# Fitting a minibinder to a Pseudomonas SmpA/OmlA lipoprotein

The surface this binder covers is largely helical. A stretch near the target's N-terminus presents valine, isoleucine, leucine and methionine side chains with an arginine alongside, and a loop carrying an aspartate leads on to a second helical patch. The target is the lipoprotein SmpA/OmlA domain-containing protein of Pseudomonas sp. ICMP 460, and the binder is a 63-residue miniprotein. All structures and outcomes here come from computational prediction, and none has been measured experimentally.

Target sequence: MLVLTGCSVIERVATLMAFGDHPVYVKAAEAASIQQDLLAIQQPDRVTPAGGGASQCFDYTLRNKSKTRSFYVAFTETAGVSAYGFSKCAKT

Starting binder: NKEENAILRRIMEVYIQNGPEEARKVLRKFIKYVKEQGFSSRFIKALEELLRDAEEDVKAANQ

This is the structural model for those sequences.
């Protein structure tokens, strides 16, 4: 029980300490960032349609020394950042 | 960022040493502090997500 309940807090702290200054993460979290801003920093591993229209979702593998972490950035049809997180793009 | 990492490290230390109830208390204090000091909205959001995780852990521990 405690091992299962403690994993997400400890994992999220470790992720933020390792990747909280990563340029992709910082840019995704900035107000008014757009798709071109992310592309200027790092090419995504995969681009997935996020819904109808021109909406897209970028999958990244963030690296810091020997550590890696999945990270996604989702965009609206007008290319503004709509969501991001330390996981992969949602399927649909 | 050194200051953000110091806060995160302290939260992790409290969680490991004292459990989720004490971590929840410390998270609430840090969230108030970082809002008052004008830390970035992304860091405030990250702490709020951690607080939700800690609250879930407290509920599970009190079962």
């Amino acid at each position: 029980m405690l091992v299962l309940t403690g994993c997400s807090v400890i994992e999220r702290v470790a992720t933020l300490m390792a990747f909280g200054d990563h340029p992709v993460y910082v840019k995704a979290a900035e107000a008014a960032s757009i798709q071109q801003d992310l592309l200027a920093i790092q090419q995504p591993d995969r681009v997935t349609p996020a819904g109808g229209g021109a909406s897209q979702c970028f999958d990244y593998t963030l690296r810091n020394k020997s550590k890696t972490r999945s990270f996604y950035v989702a965009f609206t049809e007008t290319a503004g950042v709509s969501a991001y997180g330390f996981s992969k793009c949602a399927k649909t | 960022n050194k200051e953000e990492n110091a806060i995160l490290r302290r939260i992790m230390e409290v969680y490991i040493q004292n459990g989720p109830e004490e971590a929840r208390k410390v998270l609430r204090k840090f969230i108030k502090y970082v809002k008052e000091q004008g830390f970035s909205s992304r860091f405030i959001k990250a702490l709020e997500e951690l607080l939700r995780d800690a609250e879930e852990d407290v509920k599970a521990a009190n079962q």

The binder meets the target with its first and third helices. From helix 1, Asn5, Leu8 and Arg9 gather around target Met17, Met12 lies against target Val13, and Tyr15 reaches target Gly6, Val9 and Ile10. From helix 3, Arg42 rests on target Val26 and Ala29, Ala46 on Leu16, and Leu50 on Val9, Arg12 and Val13. Binder Glu49 and Asp53 form salt bridges with target Arg12.

Every substitution is in the binder. Each mutant is compared with the parent, meaning the best design so far.

## Leu8Ala

Replacing Leu8 with alanine reduces predicted binding. The leucine in helix 1 spans target Leu16 and Met17, whereas alanine reaches only Met17. New contacts appear elsewhere: binder Arg42 forms a salt bridge with target Asp21, Phe43 settles against Leu16, and Lys45 hydrogen-bonds to Tyr84. They evidently do not compensate, which suggests that the leucine's coverage of this hydrophobic patch is valuable. The parent keeps Leu8.

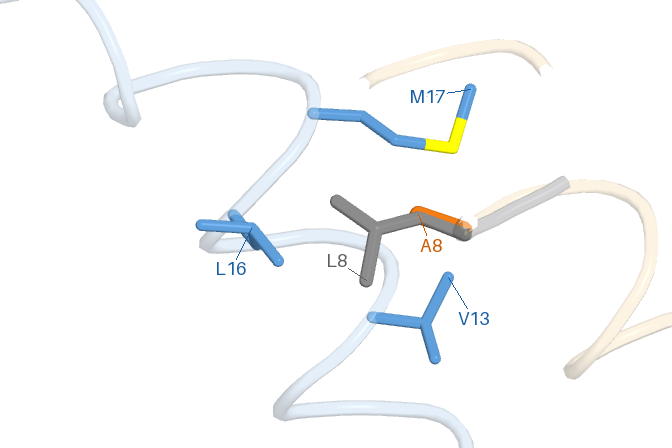
Leu8Ala beside target Val13, Leu16 and Met17, with the old side chain in gray, the new one in orange and the target's residues in blue. These views use one predicted model apiece and draw its polar contacts as dashes; some don't hold up in repeat predictions, and the text doesn't count them.

## Arg42Tyr

Tyrosine in place of Arg42 gives a predicted loss. Both side chains lie against target Val26 and Ala29 from helix 3, so the direct contacts do not explain the difference. Arginine combines a flexible hydrocarbon stem with a positive tip, and a rigid, neutral ring may be a poorer match for a region that has the target's Asp21 and Glu30 nearby. Arg42 stays.

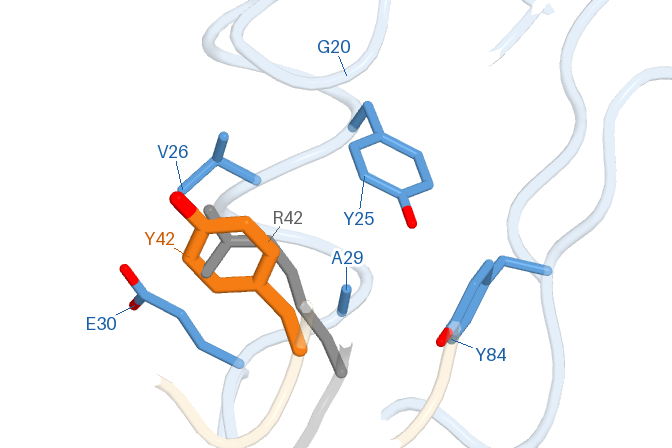
Arg42Tyr with target Gly20, Tyr25, Val26, Ala29, Glu30 and Tyr84.

## Met12Gly

With glycine at position 12, predicted binding is improved. Methionine presses against target Val13, while glycine only grazes Ile10 and Val13. Binder Tyr15 also stops resting against target Gly6, although it keeps its hydrogen bond to that residue's backbone.

Lost contacts do not account for a gain, and glycine usually makes a helix less stable. One possibility is that methionine crowds the interface, and removing it lets the helices settle together more comfortably. This mutant becomes the parent. In its model, binder Arg42 also reaches target Tyr25, and Lys45 hydrogen-bonds to target Tyr84.

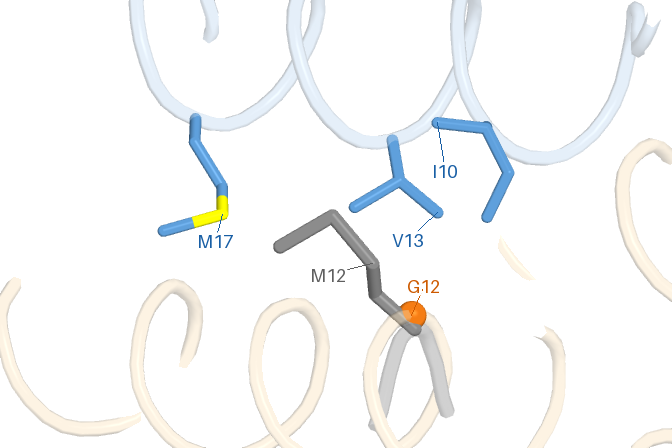
Met12Gly opposite target Ile10, Val13 and Met17.

## Asn1Ser

Exchanging Asn1 for serine leaves predicted binding essentially unchanged. This residue sits in the loop at the binder's N-terminus, and both versions make a backbone hydrogen bond to target Asp21. A contact made through the main chain can survive a change of side chain, which probably explains the tolerance. The parent retains Asn1.

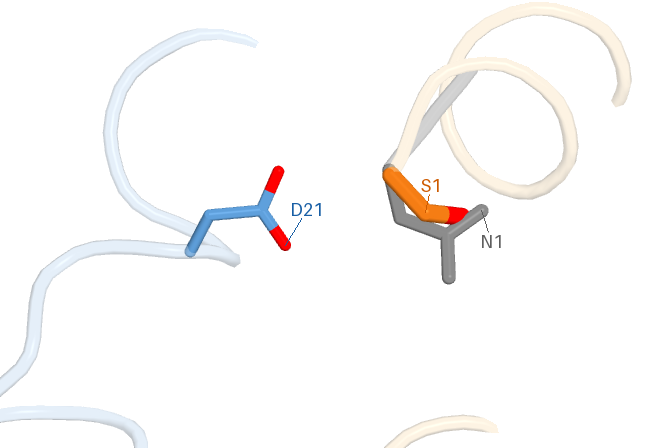
Asn1Ser next to target Asp21.

## Arg42Asn

Asparagine at position 42 brings a large predicted loss. The parent's arginine extends across target Tyr25, Val26 and Ala29, but the much shorter asparagine touches only Ala29. Tyrosine, tried in the earlier parent, held on to Val26 and cost less. Together the results suggest that reach matters here, and since both replacements are neutral, the positive charge may contribute too. Arg42 is kept.

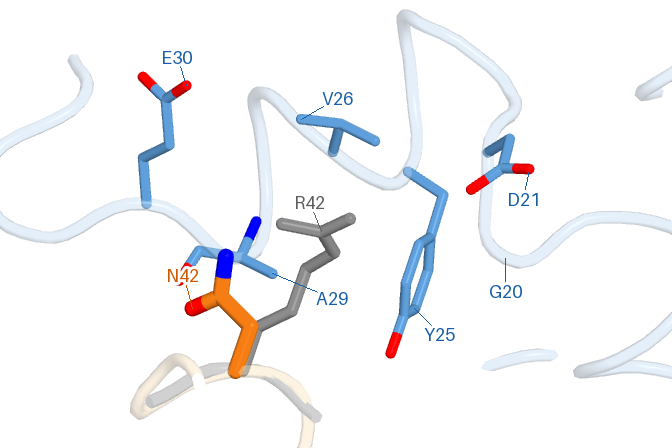
Arg42Asn among target Gly20, Asp21, Tyr25, Val26, Ala29 and Glu30.

## Asn5Lys, Arg9Met and Leu50Trp

Combining Asn5Lys, Arg9Met and Leu50Trp sharply reduces predicted binding. In the parent, Asn5 and Arg9 flank target Met17, and Leu50 fits against target Val9, Arg12 and Val13. The mutant cannot be placed reliably on the target, so there are no new contacts to interpret. Tryptophan may be too bulky for the space leucine fills, but the changes beside Met17 could equally be responsible. None is carried forward.

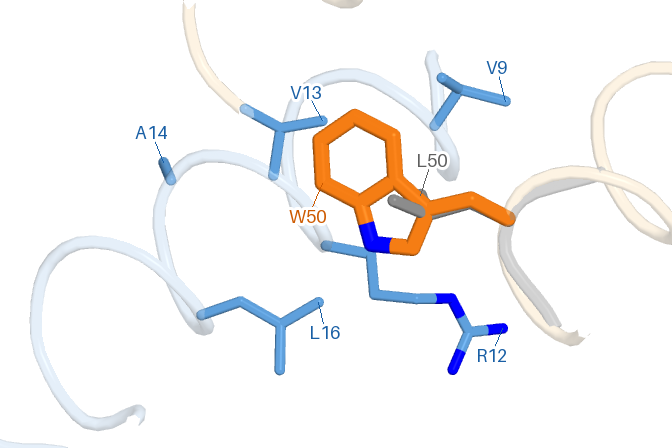
Leu50Trp laid onto the parent's pose, with target Val9, Arg12, Val13, Ala14 and Leu16.

## Glu4Pro, Arg9Gln and Arg42Val

The mutant carrying Glu4Pro, Arg9Gln and Arg42Val shows a large predicted loss, and its position on the target is uncertain. Binder Glu4 lies close to the like-charged target Asp21, so removing its charge could in principle help. However, proline can disturb a helix, glutamine alters a neighbor of target Met17, and valine lacks arginine's reach across target Tyr25, Val26 and Ala29. The last point agrees with Arg42Asn, though these effects cannot be separated. The parent stands.

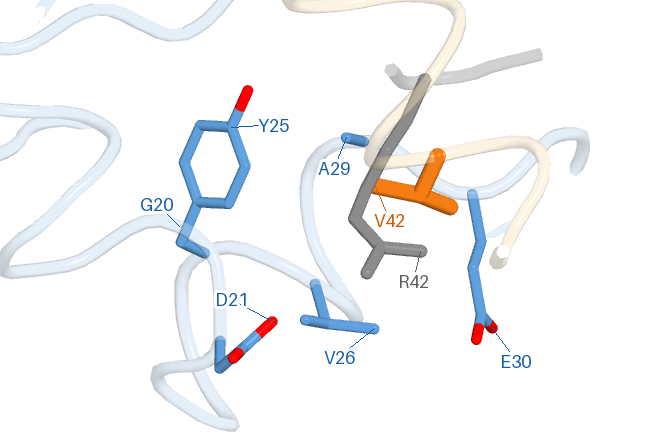
Arg42Val with target Gly20, Asp21, Tyr25, Val26, Ala29 and Glu30.

## Asn1Ala, Ile11Ala and Glu49Ser

Predicted binding falls steeply when Asn1Ala, Ile11Ala and Glu49Ser are made together, and no dependable bound arrangement emerges. In the parent, Asn1 contacts target Asp21 through its backbone, Ile11 just brushes target Val13, and Glu49 forms a salt bridge with target Arg12. Serine has no charge to offer that arginine, making it a plausible cause. Shortening Ile11 might also weaken the binder's own core. All three substitutions are set aside.

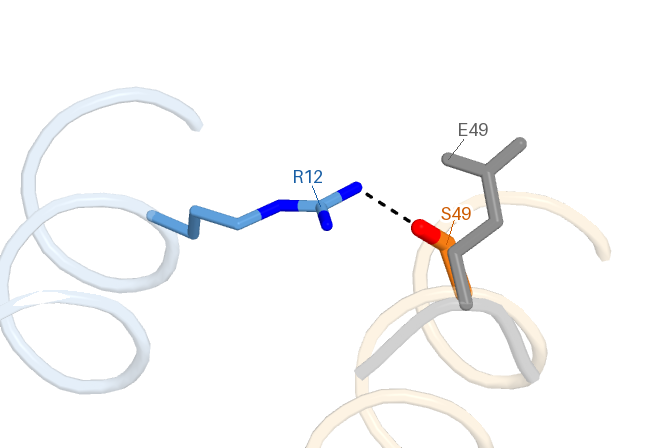
Glu49Ser facing target Arg12.

## Arg9Lys, Arg42Asp and Ala46Ile

Together, Arg9Lys, Arg42Asp and Ala46Ile greatly reduce predicted binding. The model gives no trustworthy placement, leaving only the parent's contacts to reason from. Lysine preserves the charge of Arg9 beside target Met17. Aspartate both shortens position 42 and makes it negative near acidic target residues, while isoleucine adds branched bulk where the small Ala46 meets target Leu16. Either of these last two changes could be costly, but neither is tested alone. The parent is retained.

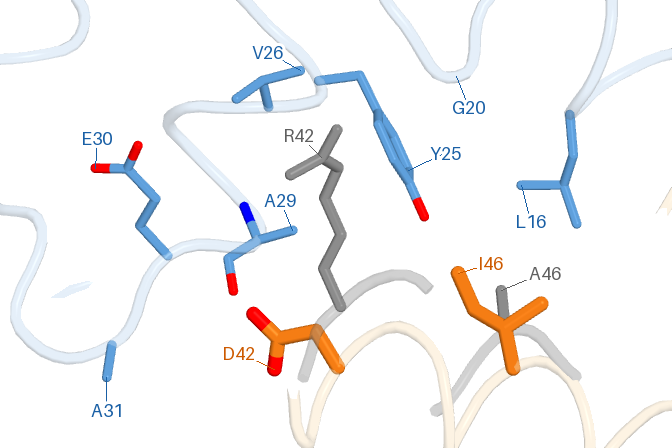
Arg42Asp and Ala46Ile with target Leu16, Gly20, Tyr25, Val26, Ala29, Glu30 and Ala31.

## Leu8Ile, Lys45Gln and Asp53Glu

A large predicted loss follows from Leu8Ile, Lys45Gln and Asp53Glu, with the binding mode left unresolved. Each change looks mild, yet each affects a contact. Isoleucine branches closer to the backbone than the leucine covering target Leu16 and Met17. Glutamine removes the charge of the lysine that hydrogen-bonds to target Tyr84, and glutamate lengthens an acidic partner of target Arg12. The cause is unclear, but chemically similar replacements are not necessarily harmless in combination. None is adopted.

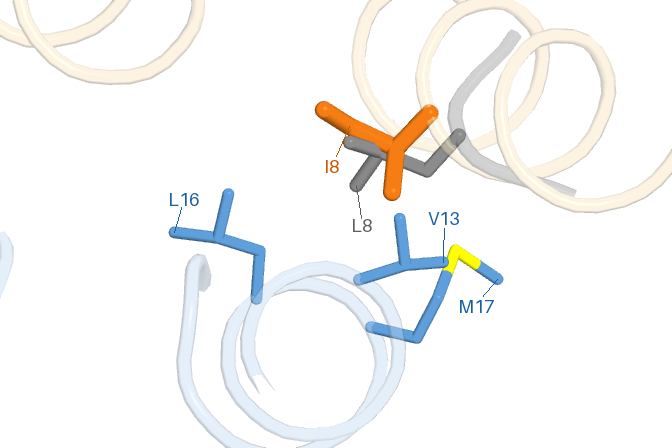
Leu8Ile beside target Val13, Leu16 and Met17.

## Asp53Pro

Substituting proline for Asp53 strongly reduces predicted binding. The aspartate's salt bridge to target Arg12 disappears, and proline makes no lasting contact in its place. The binder also shifts on the target: Glu49 loses its own salt bridge to Arg12, and Leu50 leaves target Val9, although binder Arg52 gains a backbone hydrogen bond with Arg12.

Proline lacks the amide hydrogen needed for regular helical bonding, so the loss may reflect distortion of helix 3 as well as the missing charge. Asp53 remains.

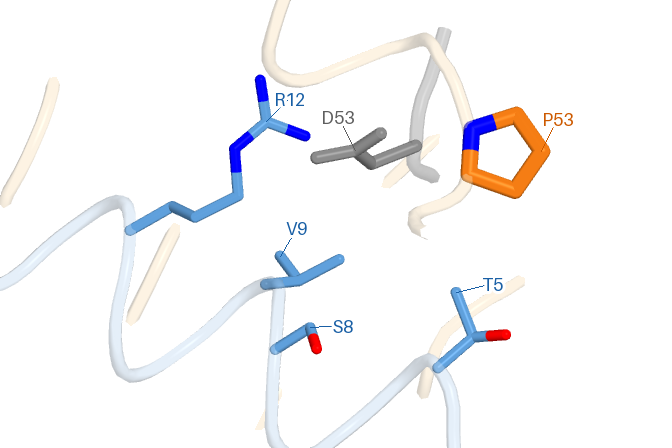
Asp53Pro near target Thr5, Ser8, Val9 and Arg12.

## Ile11Val

Trimming Ile11 to valine makes no appreciable difference to predicted binding. Both residues only skim target Val13, and valine keeps the branched, hydrophobic character of isoleucine. The extra carbon seems to add little at this marginal contact. The parent continues with Ile11.

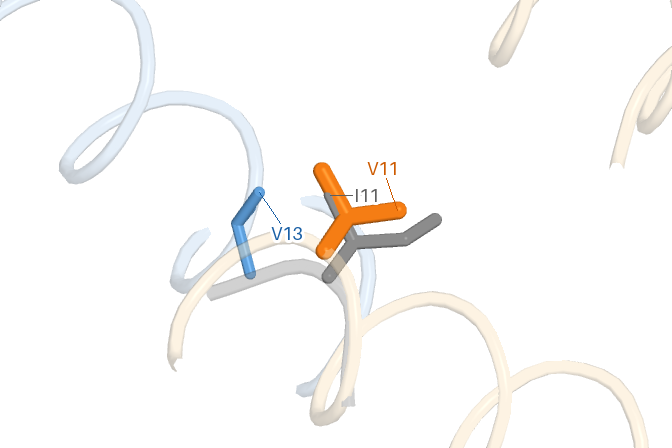
Ile11Val next to target Val13.

## Glu48His, Leu50Ile and Arg52Ala

The combination of Glu48His, Leu50Ile and Arg52Ala yields a predicted gain. All three lie in helix 3, but positions 48 and 52 have no consistent contact with the target before or after. At position 50, isoleucine keeps target Arg12 and Val13 while trading Val9 for Leu16. Binder Asp53 now lies against target Ser8 and Val9, and Glu49 nestles against Arg12, with both salt bridges intact.

Helix 3 appears to sit more snugly. Isoleucine is a reasonable candidate for the cause, but the other substitutions could act through the helix itself, so the credit belongs to the set. This mutant becomes the parent.

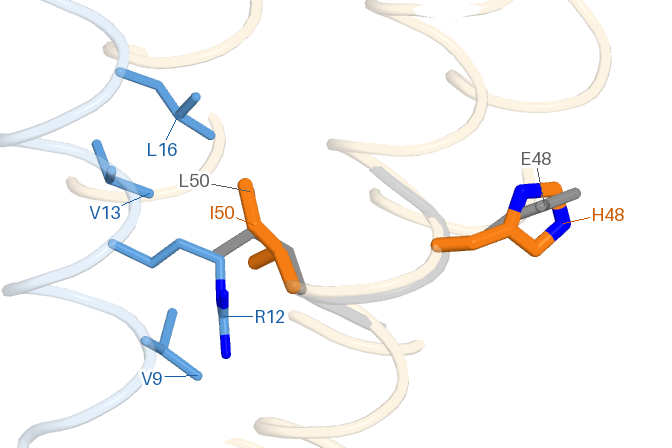
Leu50Ile and Glu48His with target Val9, Arg12, Val13 and Leu16.

## Asn5Phe, Tyr15Met and Asp57Phe

Introducing Asn5Phe, Tyr15Met and Asp57Phe causes a large predicted loss. Phe5 keeps the contact with target Met17. Phe57 rests against target Thr5, whereas the aspartate lightly touched Gly6 and Val9. Met15 covers target Gly6, Val9 and Ile10, but lacks the hydroxyl through which tyrosine hydrogen-bonds to the Gly6 backbone. That missing bond may matter, though it is not isolated here. Added hydrophobic contact does not guarantee a gain, and the parent is kept.

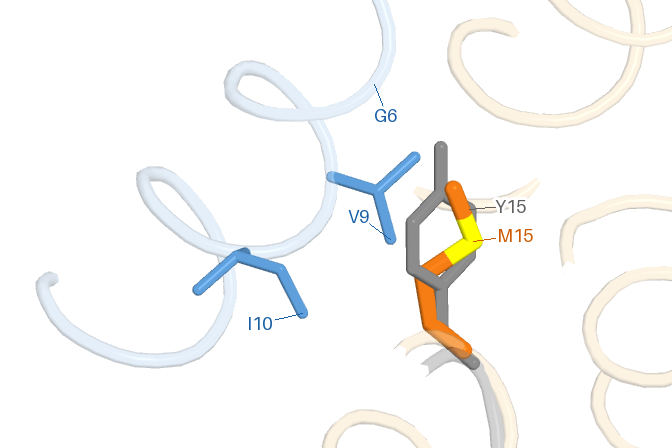
Tyr15Met against target Gly6, Val9 and Ile10.

## Asn5Phe, Tyr15Phe and Asp53Trp

With Asn5Phe, Tyr15Phe and Asp53Trp, predicted binding is heavily reduced, and the complex cannot be modelled with confidence. Phenylalanine keeps the ring at position 15 but drops the hydroxyl that bonds to target Gly6. Tryptophan replaces the small, charged partner of target Arg12 with a large neutral group, and Phe5 adds bulk beside target Met17. Any of these could contribute, and none is retained.

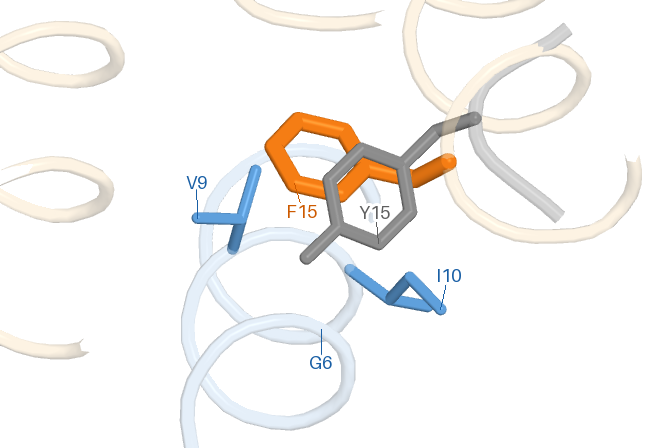
Tyr15Phe with target Gly6, Val9 and Ile10.

## Asn5Val, Tyr15Trp and Asp53Gln

Making Asn5Val, Tyr15Trp and Asp53Gln together gives a severe predicted loss, again without a reliable placement. Tryptophan cannot present a hydrogen-bond donor to target Gly6 in tyrosine's geometry, and glutamine cannot form a salt bridge with target Arg12. Every mutant that changes Tyr15 also changes Asn5, the neighbor of target Met17, so their roles remain entangled. The parent stays as it is.

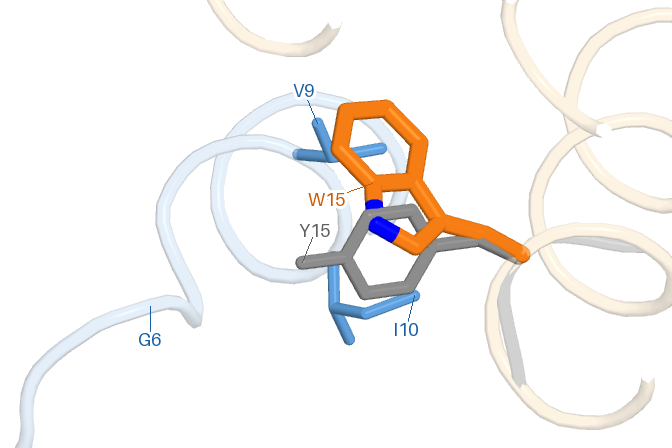
Tyr15Trp laid onto the parent's pose, with target Gly6, Val9 and Ile10.

## The final design

The best design carries Met12Gly, Glu48His, Leu50Ile and Arg52Ala. Its predicted binding is improved over the starting binder, and its interface is modelled with confidence.

Final binder: NKEENAILRRIGEVYIQNGPEEARKVLRKFIKYVKEQGFSSRFIKALHEILADAEEDVKAANQ

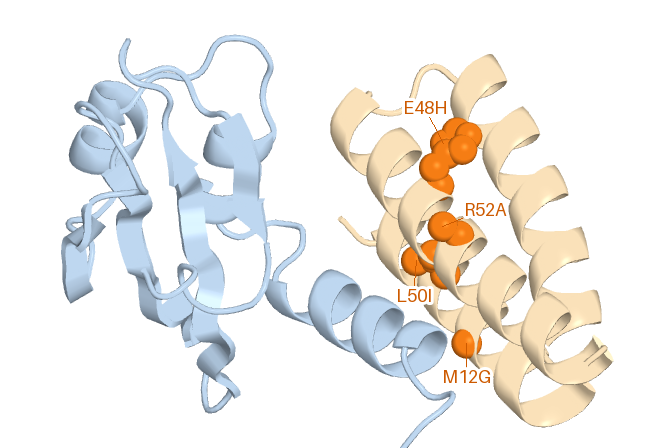
The whole final complex, with the target in pale blue, the binder in pale orange and side chains that differ from the start as orange spheres.

## What this target wants from a binder

The predictions favor well-fitted hydrophobic cover for target Val9, Ile10, Val13, Leu16 and Met17. On the binder, that means leucine rather than alanine at position 8, and glycine rather than methionine at position 12. Isoleucine suits position 50, at least alongside His48 and Ala52. Ala46 against target Leu16, Ile16 against target Ile10, and Asn5 and Arg9 beside target Met17 complete this surface, though none is tested alone.

Around that patch, the models favor a long arginine at position 42, reaching target Tyr25, Val26 and Ala29, and acidic residues at 49 and 53, pairing with target Arg12. Tyr15 and Lys45 supply hydrogen bonds to target Gly6 and Tyr84. The evidence for Glu49, Tyr15 and Lys45 comes only from combined substitutions. Serine at position 1 and valine at position 11 are tolerated.

The predictions argue most directly against shortening Leu8, replacing Arg42 with tyrosine or asparagine, and putting proline at position 53. More tentatively, they discourage bulky aromatic replacements at positions 5, 50 and 53, and changes that remove the polar partners of target Gly6 and Arg12.